A lone histidine, set in a loop between helices, is the landmark of this site on a gammaproteobacterial antitoxin Xre/MbcA/ParS-like toxin-binding domain-containing protein. The design aimed at it was an 88-residue minibinder. All complexes described here were modelled, and every binding outcome is a prediction drawn from those models.

Target sequence: MTSDQMTTDDLRSLAYTEAVELFEGDSKAADRWLSSPAHGLGGCAPGSLMKTKEGIEKVRTLIGQLERGVLP

Starting binder: MRIRFIEEDKRGRLRFEIEEVPEGVSEEEAEKVVSVFEEAVNIALGAAKSPERFLEKAERVLNFYRSLGILPSELVEKSIEALRRLLQ

The predicted pose of the binder on its target:
């Protein structure tokens, strides 16, 4: 299965793994973040967007931005 | 402007309130400042291994939201000052 053909469930699992990595393996911290409204997502909790591939991609993008720090 | 720690809620999130609201800042804007501050602190708390990394990560989140236009730059700078005072 290529990345183009990943199911929504596959992408959701990947996003969750990336969220845990953002918190350096602390799954409790990742779970709290996923359930908390995020200004980077217009006030939506990341988990609430993870029902669709589009929402999951938005969450993954935000994780990447938080990981790298946003440049001006 | 000062931001004061209130409590840890049932989900483990640190909650804060704003004191000494700057002139010209509406109640809605002050609530947004607190909400963004809380988000930055709680992200940094979960991701940092040391007090130095905590400050670095929290400031990065605040600056990220400045770049998105979520808060005016002046309020972000005041939030960073408030964050630094919490660590003293």
């Amino acid at each position: 299965m290529t990345s183009d053909q990943m199911t929504t469930d596959d992408l959701r699992s990947l996003a969750y793994t990336e969220a845990v990595e953002l918190f350096e393996g602390d799954s409790k911290a990742a779970d709290r973040w996923l359930s908390s409204p995020a200004h980077g997502l217009g006030g939506c909790a990341p988990g609430s967007l993870m029902k669709t591939k589009e929402g999951i991609e938005k969450v993954r993008t935000l994780i990447g931005q938080l990981e790298r720090g946003v440049l001006p | 402007m000062r931001i004061r720690f209130i409590e840890e809620d049932k989900r483990g999130r640190l909650r804060f309130e704003i004191e000494e609201v700057p002139e010209g800042v509406s109640e809605e804007e002050a609530e947004k400042v607190v909400s963004v501050f809380e988000e930055a602190v709680n992200i940094a708390l979960g991701a940092a291994k040391s007090p130095e990394r905590f400050l670095e990560k929290a400031e990065r989140v605040l600056n990220f939201y400045r770049s998105l236009g979520i808060l005016p730059s002046e309020l972000v700078e005041k939030s960073i000052e408030a964050l630094r005072r919490l660590l003293q």

In the starting model, the binder's S35, V36, E39, Y65 and I70 gathered around that histidine, target H39. Further along the binder's first helix, I43 lay against target F23 and W33, and A47 against F23. From the second helix, binder F64 covered target L62, Q65, L66 and V70. Each step mutated the best design so far and was compared with it.

## Step 1: A47E

A47E was predicted to bind far worse. The small alanine in the binder's first helix had rested on target F23, and with glutamate there the complex could not be modelled reliably. A charged carboxylate is probably a poor neighbor for that aromatic ring, especially with the target's acidic E24 next door.

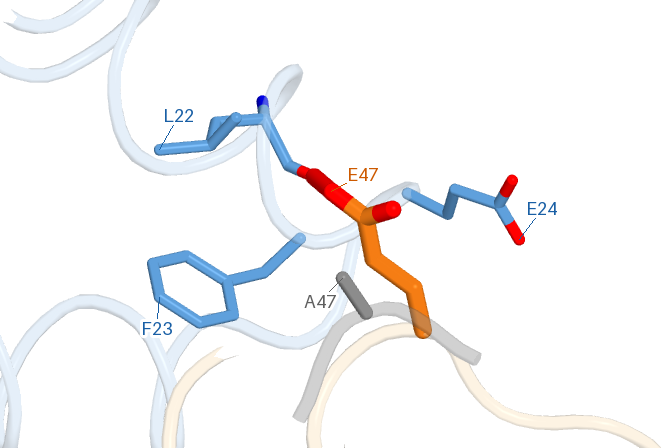
Binder A47E beside target L22, F23 and E24, with the old side chain in gray, the new one in orange and target residues in blue. The close-ups each come from a single predicted structure, whose polar contacts are dashed; the discussion ignores those that don't recur across predictions.

## Step 2: E39V

With E39V, the design was expected to be a much weaker binder. Binder E39 had lain against target A38 and hydrogen-bonded to the backbone of H39. Valine is shorter and has no polar group to make such a bond, which may be why no dependable binding mode emerged.

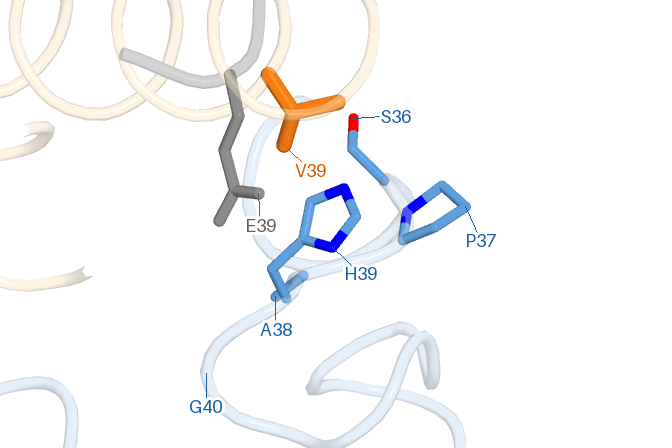
Binder E39V, laid onto the earlier design's pose, near target A38, H39 and G40.

## Step 3: G46F

The prediction for G46F was far worse binding. Glycine in the binder's first helix had only grazed target F23 and A29, whereas phenylalanine pressed against both and reached R32. The binder's R11 backbone also gained a hydrogen bond to target R32, but binder Y65 lost its bond to the target's G40 backbone. The ring may have shifted the binder, adding local contact at the expense of the fit elsewhere.

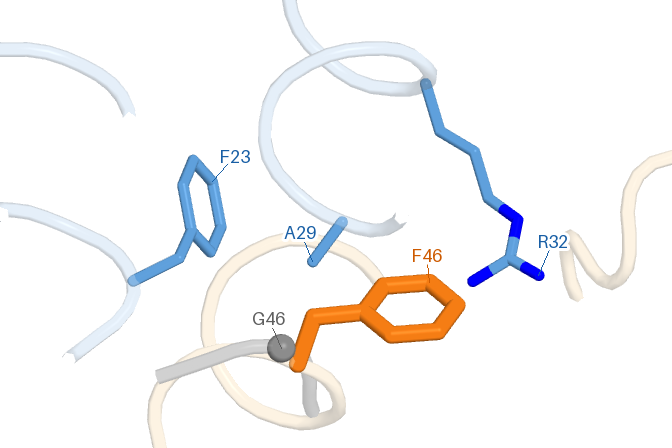
Binder G46F with target F23, A29 and R32.

## Step 4: S35I

S35I was expected to make a far weaker binder. This serine in the binder's first helix had both touched and hydrogen-bonded to target H39. Isoleucine replaces the hydroxyl with branched, nonpolar bulk, a likely mismatch for a polar histidine, and the variant had no reliable placement on the target.

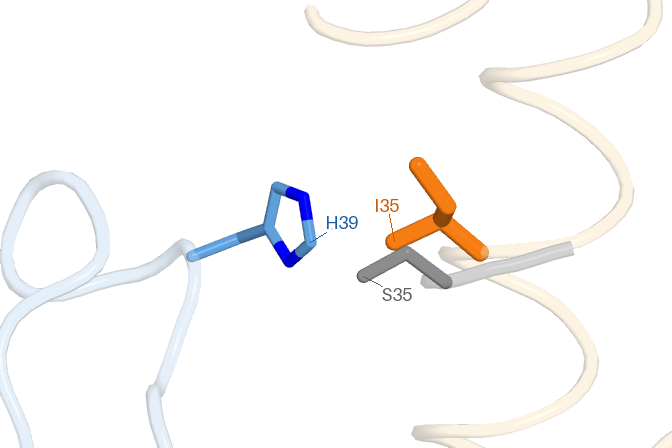
Binder S35I next to target H39.

## Step 5: G12W+G46M+F64I

Together, G12W+G46M+F64I were predicted to bind much worse. Binder G12, in the second strand, had skimmed target R32, G46 had skimmed F23 and A29, and F64 had covered the patch around target L66. No trustworthy complex resulted. Crowding at the two former glycines is plausible, but cannot be separated from the loss of the aromatic ring.

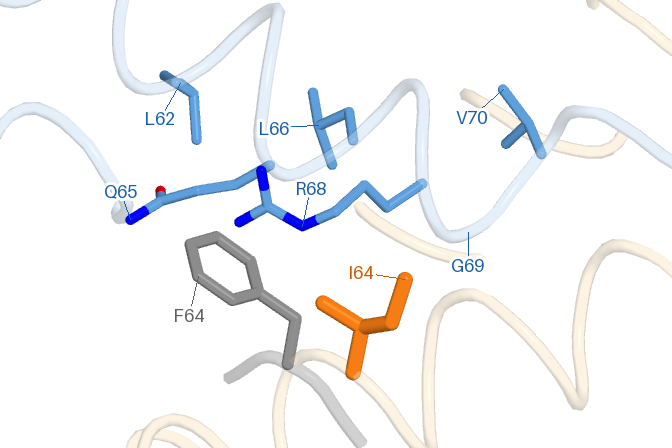
Binder F64I among target L62, Q65, L66 and V70.

## Step 6: R11H+G46A+A47E

R11H+G46A+A47E gave a design expected to be a far weaker binder. The binder's loop residue R11 had only brushed target R32 and S35, while G46 and A47 had faced target F23. The new arrangement was uncertain. Since A47E alone had already caused a large setback, this says little about its companions.

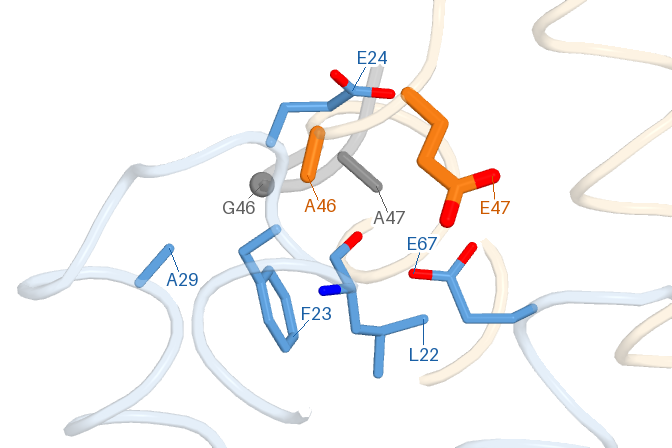
Binder A47E and G46A near target L22, F23, E24 and A29.

## Step 7: G12T+E39Y

Far worse binding was predicted for G12T+E39Y, and the model settled on no convincing interface. Threonine added a branch where the binder had passed close to target R32. Tyrosine put a large ring where glutamate had bonded to the target's H39 backbone. Either could have been responsible.

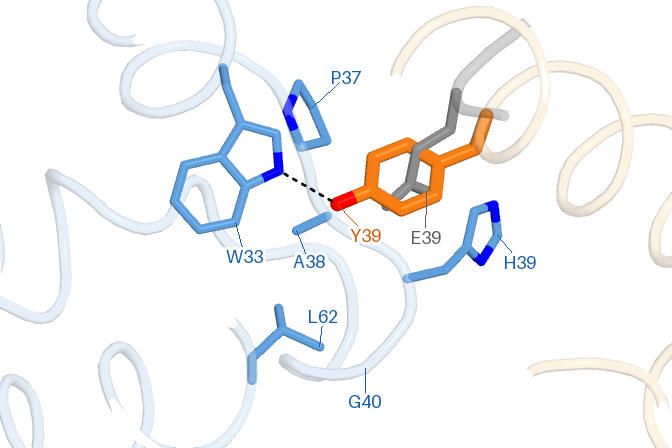
Binder E39Y near target W33, A38, H39 and G40.

## Step 8: R13P+I70H

The R13P+I70H variant was expected to be a much weaker binder. Binder R13 had hydrogen-bonded to target S36, and binder I70 had leaned on target H39 from a loop. Proline tends to disrupt a strand like the one carrying R13, and histidine makes a nonpolar contact polar. With no dependable complex, their effects could not be told apart.

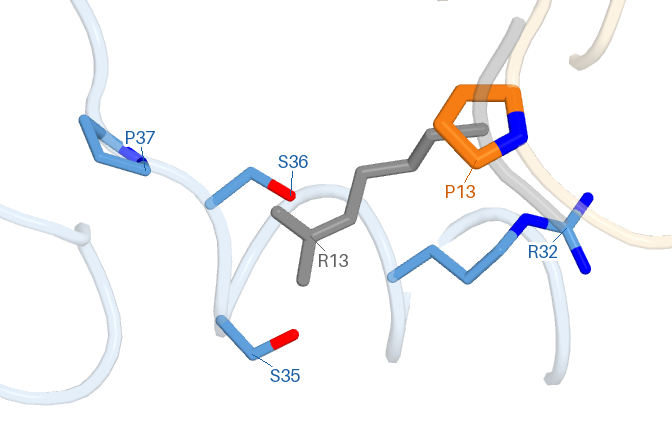
Binder R13P with target R32, S35, S36 and P37.

## Step 9: E39F+A47M+K49R

E39F+A47M+K49R was predicted to bind far worse. The original binder residues had met target A38 and H39, F23, and E24, respectively, and the replacements could not be placed with confidence. Methionine and arginine broadly preserve the chemistry of their positions, so suspicion falls on losing the glutamate, though that was not isolated here.

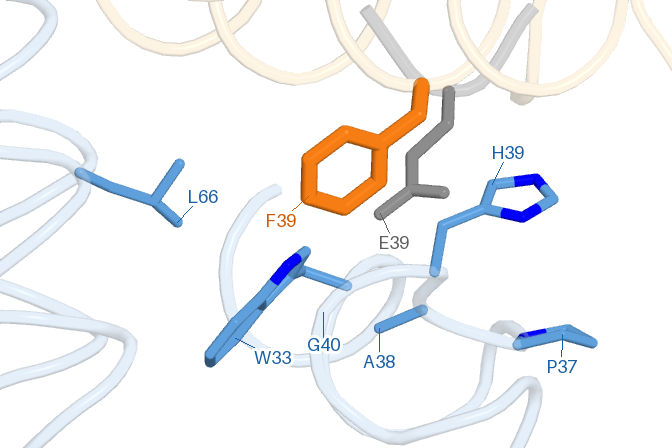
Binder E39F near target W33, A38, H39 and G40.

## Step 10: R11K+E39L

A much weaker binder was expected from R11K+E39L. Lysine kept the charge at a binder position that hardly met the target, while leucine removed the carboxylate beside the target's H39 backbone. The binding mode was unresolved. As with E39V, the missing hydrogen bond is a reasonable explanation.

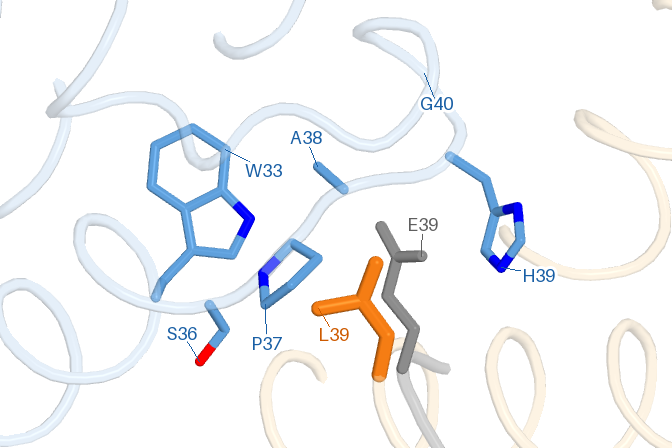
Binder E39L, laid onto the earlier design's pose, near target A38, H39 and G40.

## Step 11: K32N+A47S+I70V

K32N+A47S+I70V was predicted to bind worse. Binder N32, like the lysine before it, only grazed target H39, and binder V70 still rested on that histidine. Binder S47 kept contact with target F23 and added E24, while binder R11 gained a hydrogen bond to the target's S35 backbone. These contacts do not explain the decline.

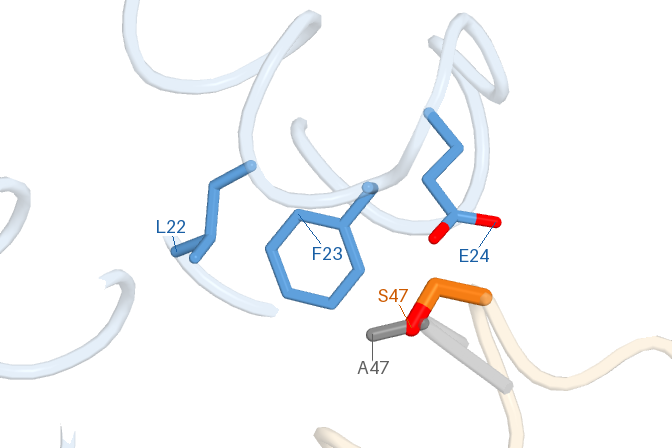
Binder A47S beside target L22, F23 and E24.

## Step 12: G12V

On its own, G12V was expected to yield a far weaker binder. The glycine had scarcely reached target R32, yet valine left the complex without a reliable model. There may be little room here, or the binder's strand may need a backbone shape that glycine adopts more easily.

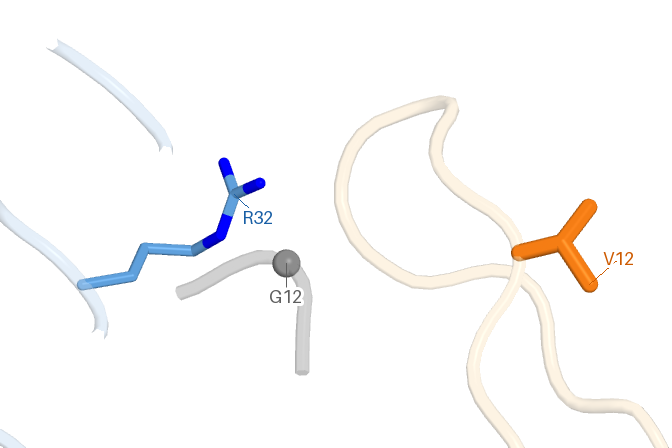
Binder G12V, laid onto the earlier design's pose, next to target R32.

## Step 13: R13E+S35L

Worse binding was predicted for R13E+S35L. Binder E13 kept the hydrogen bond to target S36 and settled against the oppositely charged R32. Binder L35 lost the serine's bond to target H39 and made only glancing contact, though binder E39 gained a bond to that histidine. The lost serine may have outweighed the gains.

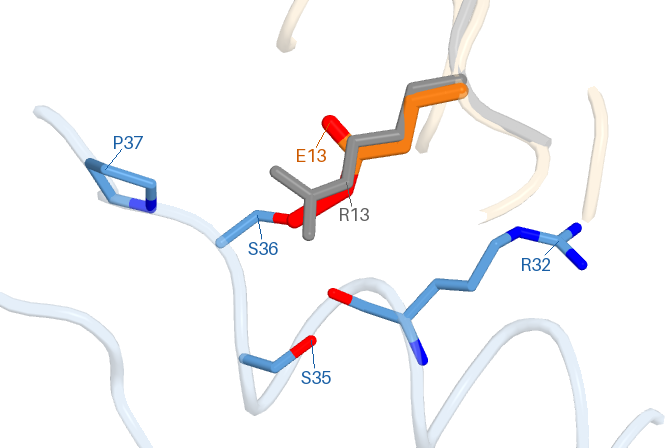
Binder R13E with target R32, S35, S36 and P37.

## Step 14: R60Q+P72S

R60Q+P72S was predicted to bind far better, and it replaced the starting sequence as the best design so far. In the binder's second helix, Q60 lay against target G69 just as arginine had. Neither proline nor serine at binder loop position 72 made lasting contact with the target.

The new feature was a hydrogen bond from binder K57 to the backbone of target L66. A shorter, neutral neighbor may have let the lysine approach, or the loop mutation may have let the helix settle differently. Neither mutation was tested alone.

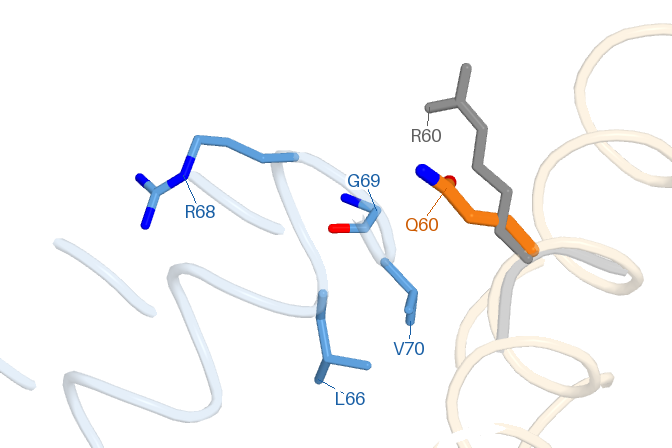
Binder R60Q near target L66, R68, G69 and V70.

## Step 15: E39Q+G46A+A47R

Adding E39Q+G46A+A47R was expected to produce a much weaker binder. Glutamine removed the charge facing the target's H39 backbone, alanine added a methyl near target F23 and A29, and arginine brought a long, charged chain to F23. No credible complex was obtained, and any of them could have contributed.

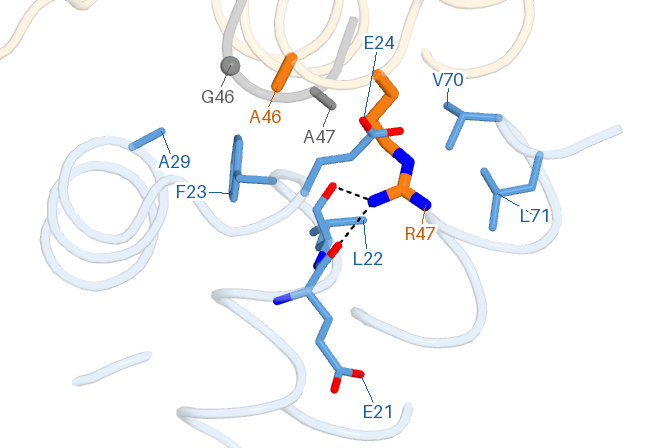
Binder A47R and G46A near target L22, F23, E24 and A29.

## Step 16: S35L

S35L by itself was predicted to bind far worse. Binder S35 had still been hydrogen-bonded to target H39, and leucine left the binder's position uncertain. Together with S35I, this suggests that a large hydrophobic group cannot stand in for the small hydroxyl.

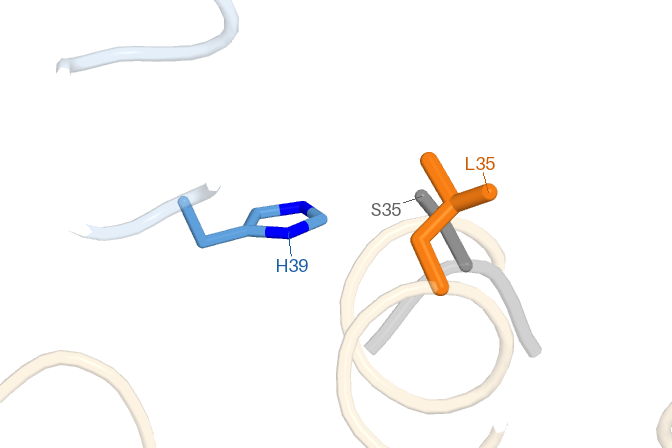
Binder S35L next to target H39.

## Step 17: I6V+R11L+A47I

I6V+R11L+A47I was expected to be a stronger binder, and all three mutations were carried forward. Binder position 6, in the first strand, stayed clear of the target, and L11 brushed target R32 and S35 as lightly as arginine had. Binder I47 extended alanine's contact with target F23 to include L22. Fuller coverage of that hydrophobic pair is a plausible cause, although A47I was not isolated.

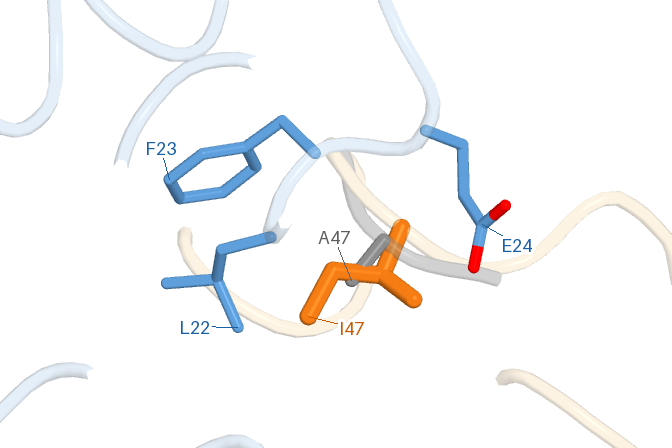
Binder A47I beside target L22, F23 and E24.

## Step 18: F64L

Better binding was predicted for F64L, which was also kept. In the best design so far, binder F64 had been lying against target L62 and Q65, whereas leucine met Q65 and L66. A smaller, more flexible hydrophobic side chain may fit this target helix more comfortably. The earlier F64I came with two glycine replacements, so it was no fair test of isoleucine.

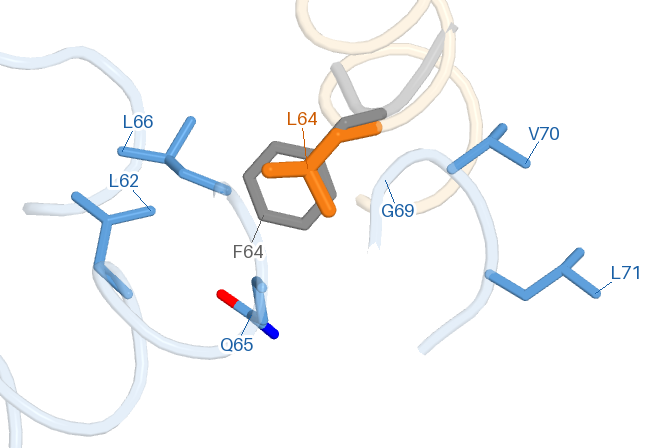
Binder F64L among target L62, Q65, L66 and V70.

## What the predictions favor

The best design overall carried I6V+R11L+A47I+R60Q+F64L+P72S. It had a confidently modelled interface and was predicted to bind far better than the starting design.

Final binder: MRIRFVEEDKLGRLRFEIEEVPEGVSEEEAEKVVSVFEEAVNIALGIAKSPERFLEKAEQVLNLYRSLGILSSELVEKSIEALRRLLQ

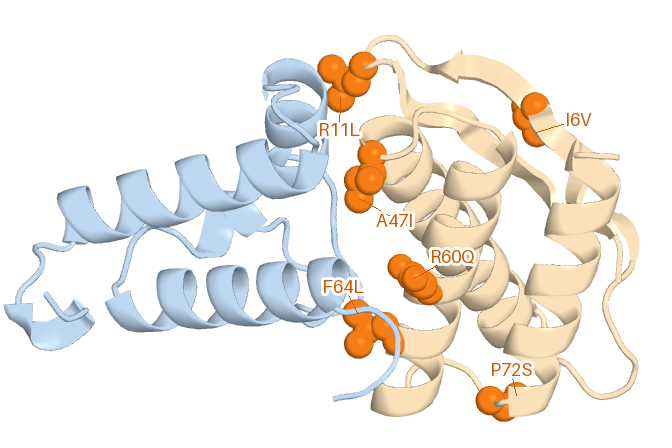
The final complex, with the target in pale blue, the binder in pale orange and side chains that differ from the start as orange spheres.

Around the target's H39 loop, the predictions favor precise polar contacts: binder S35 bonding to the histidine, E39 to its backbone and Y65 to the backbone of target G40. Binder V36 and I70 supply nonpolar contact with the histidine, and binder R13 bonds to target S36.

On the target's helices, they favor aliphatic side chains: binder I47 on L22 and F23, I43 on F23, W33 and L66, V61 on L66, and L64 on Q65 and L66. Neutral binder Q60 beside target G69, with binder K57 bonding to the L66 backbone, completes that edge, though the associated gain came jointly with P72S.

The predictions argue against hydrophobic replacements for binder S35 or E39, charge at binder position 47, and added bulk at binder G12 or G46. Those glycines hardly touched the target, yet every variant that replaced either was predicted to bind far worse.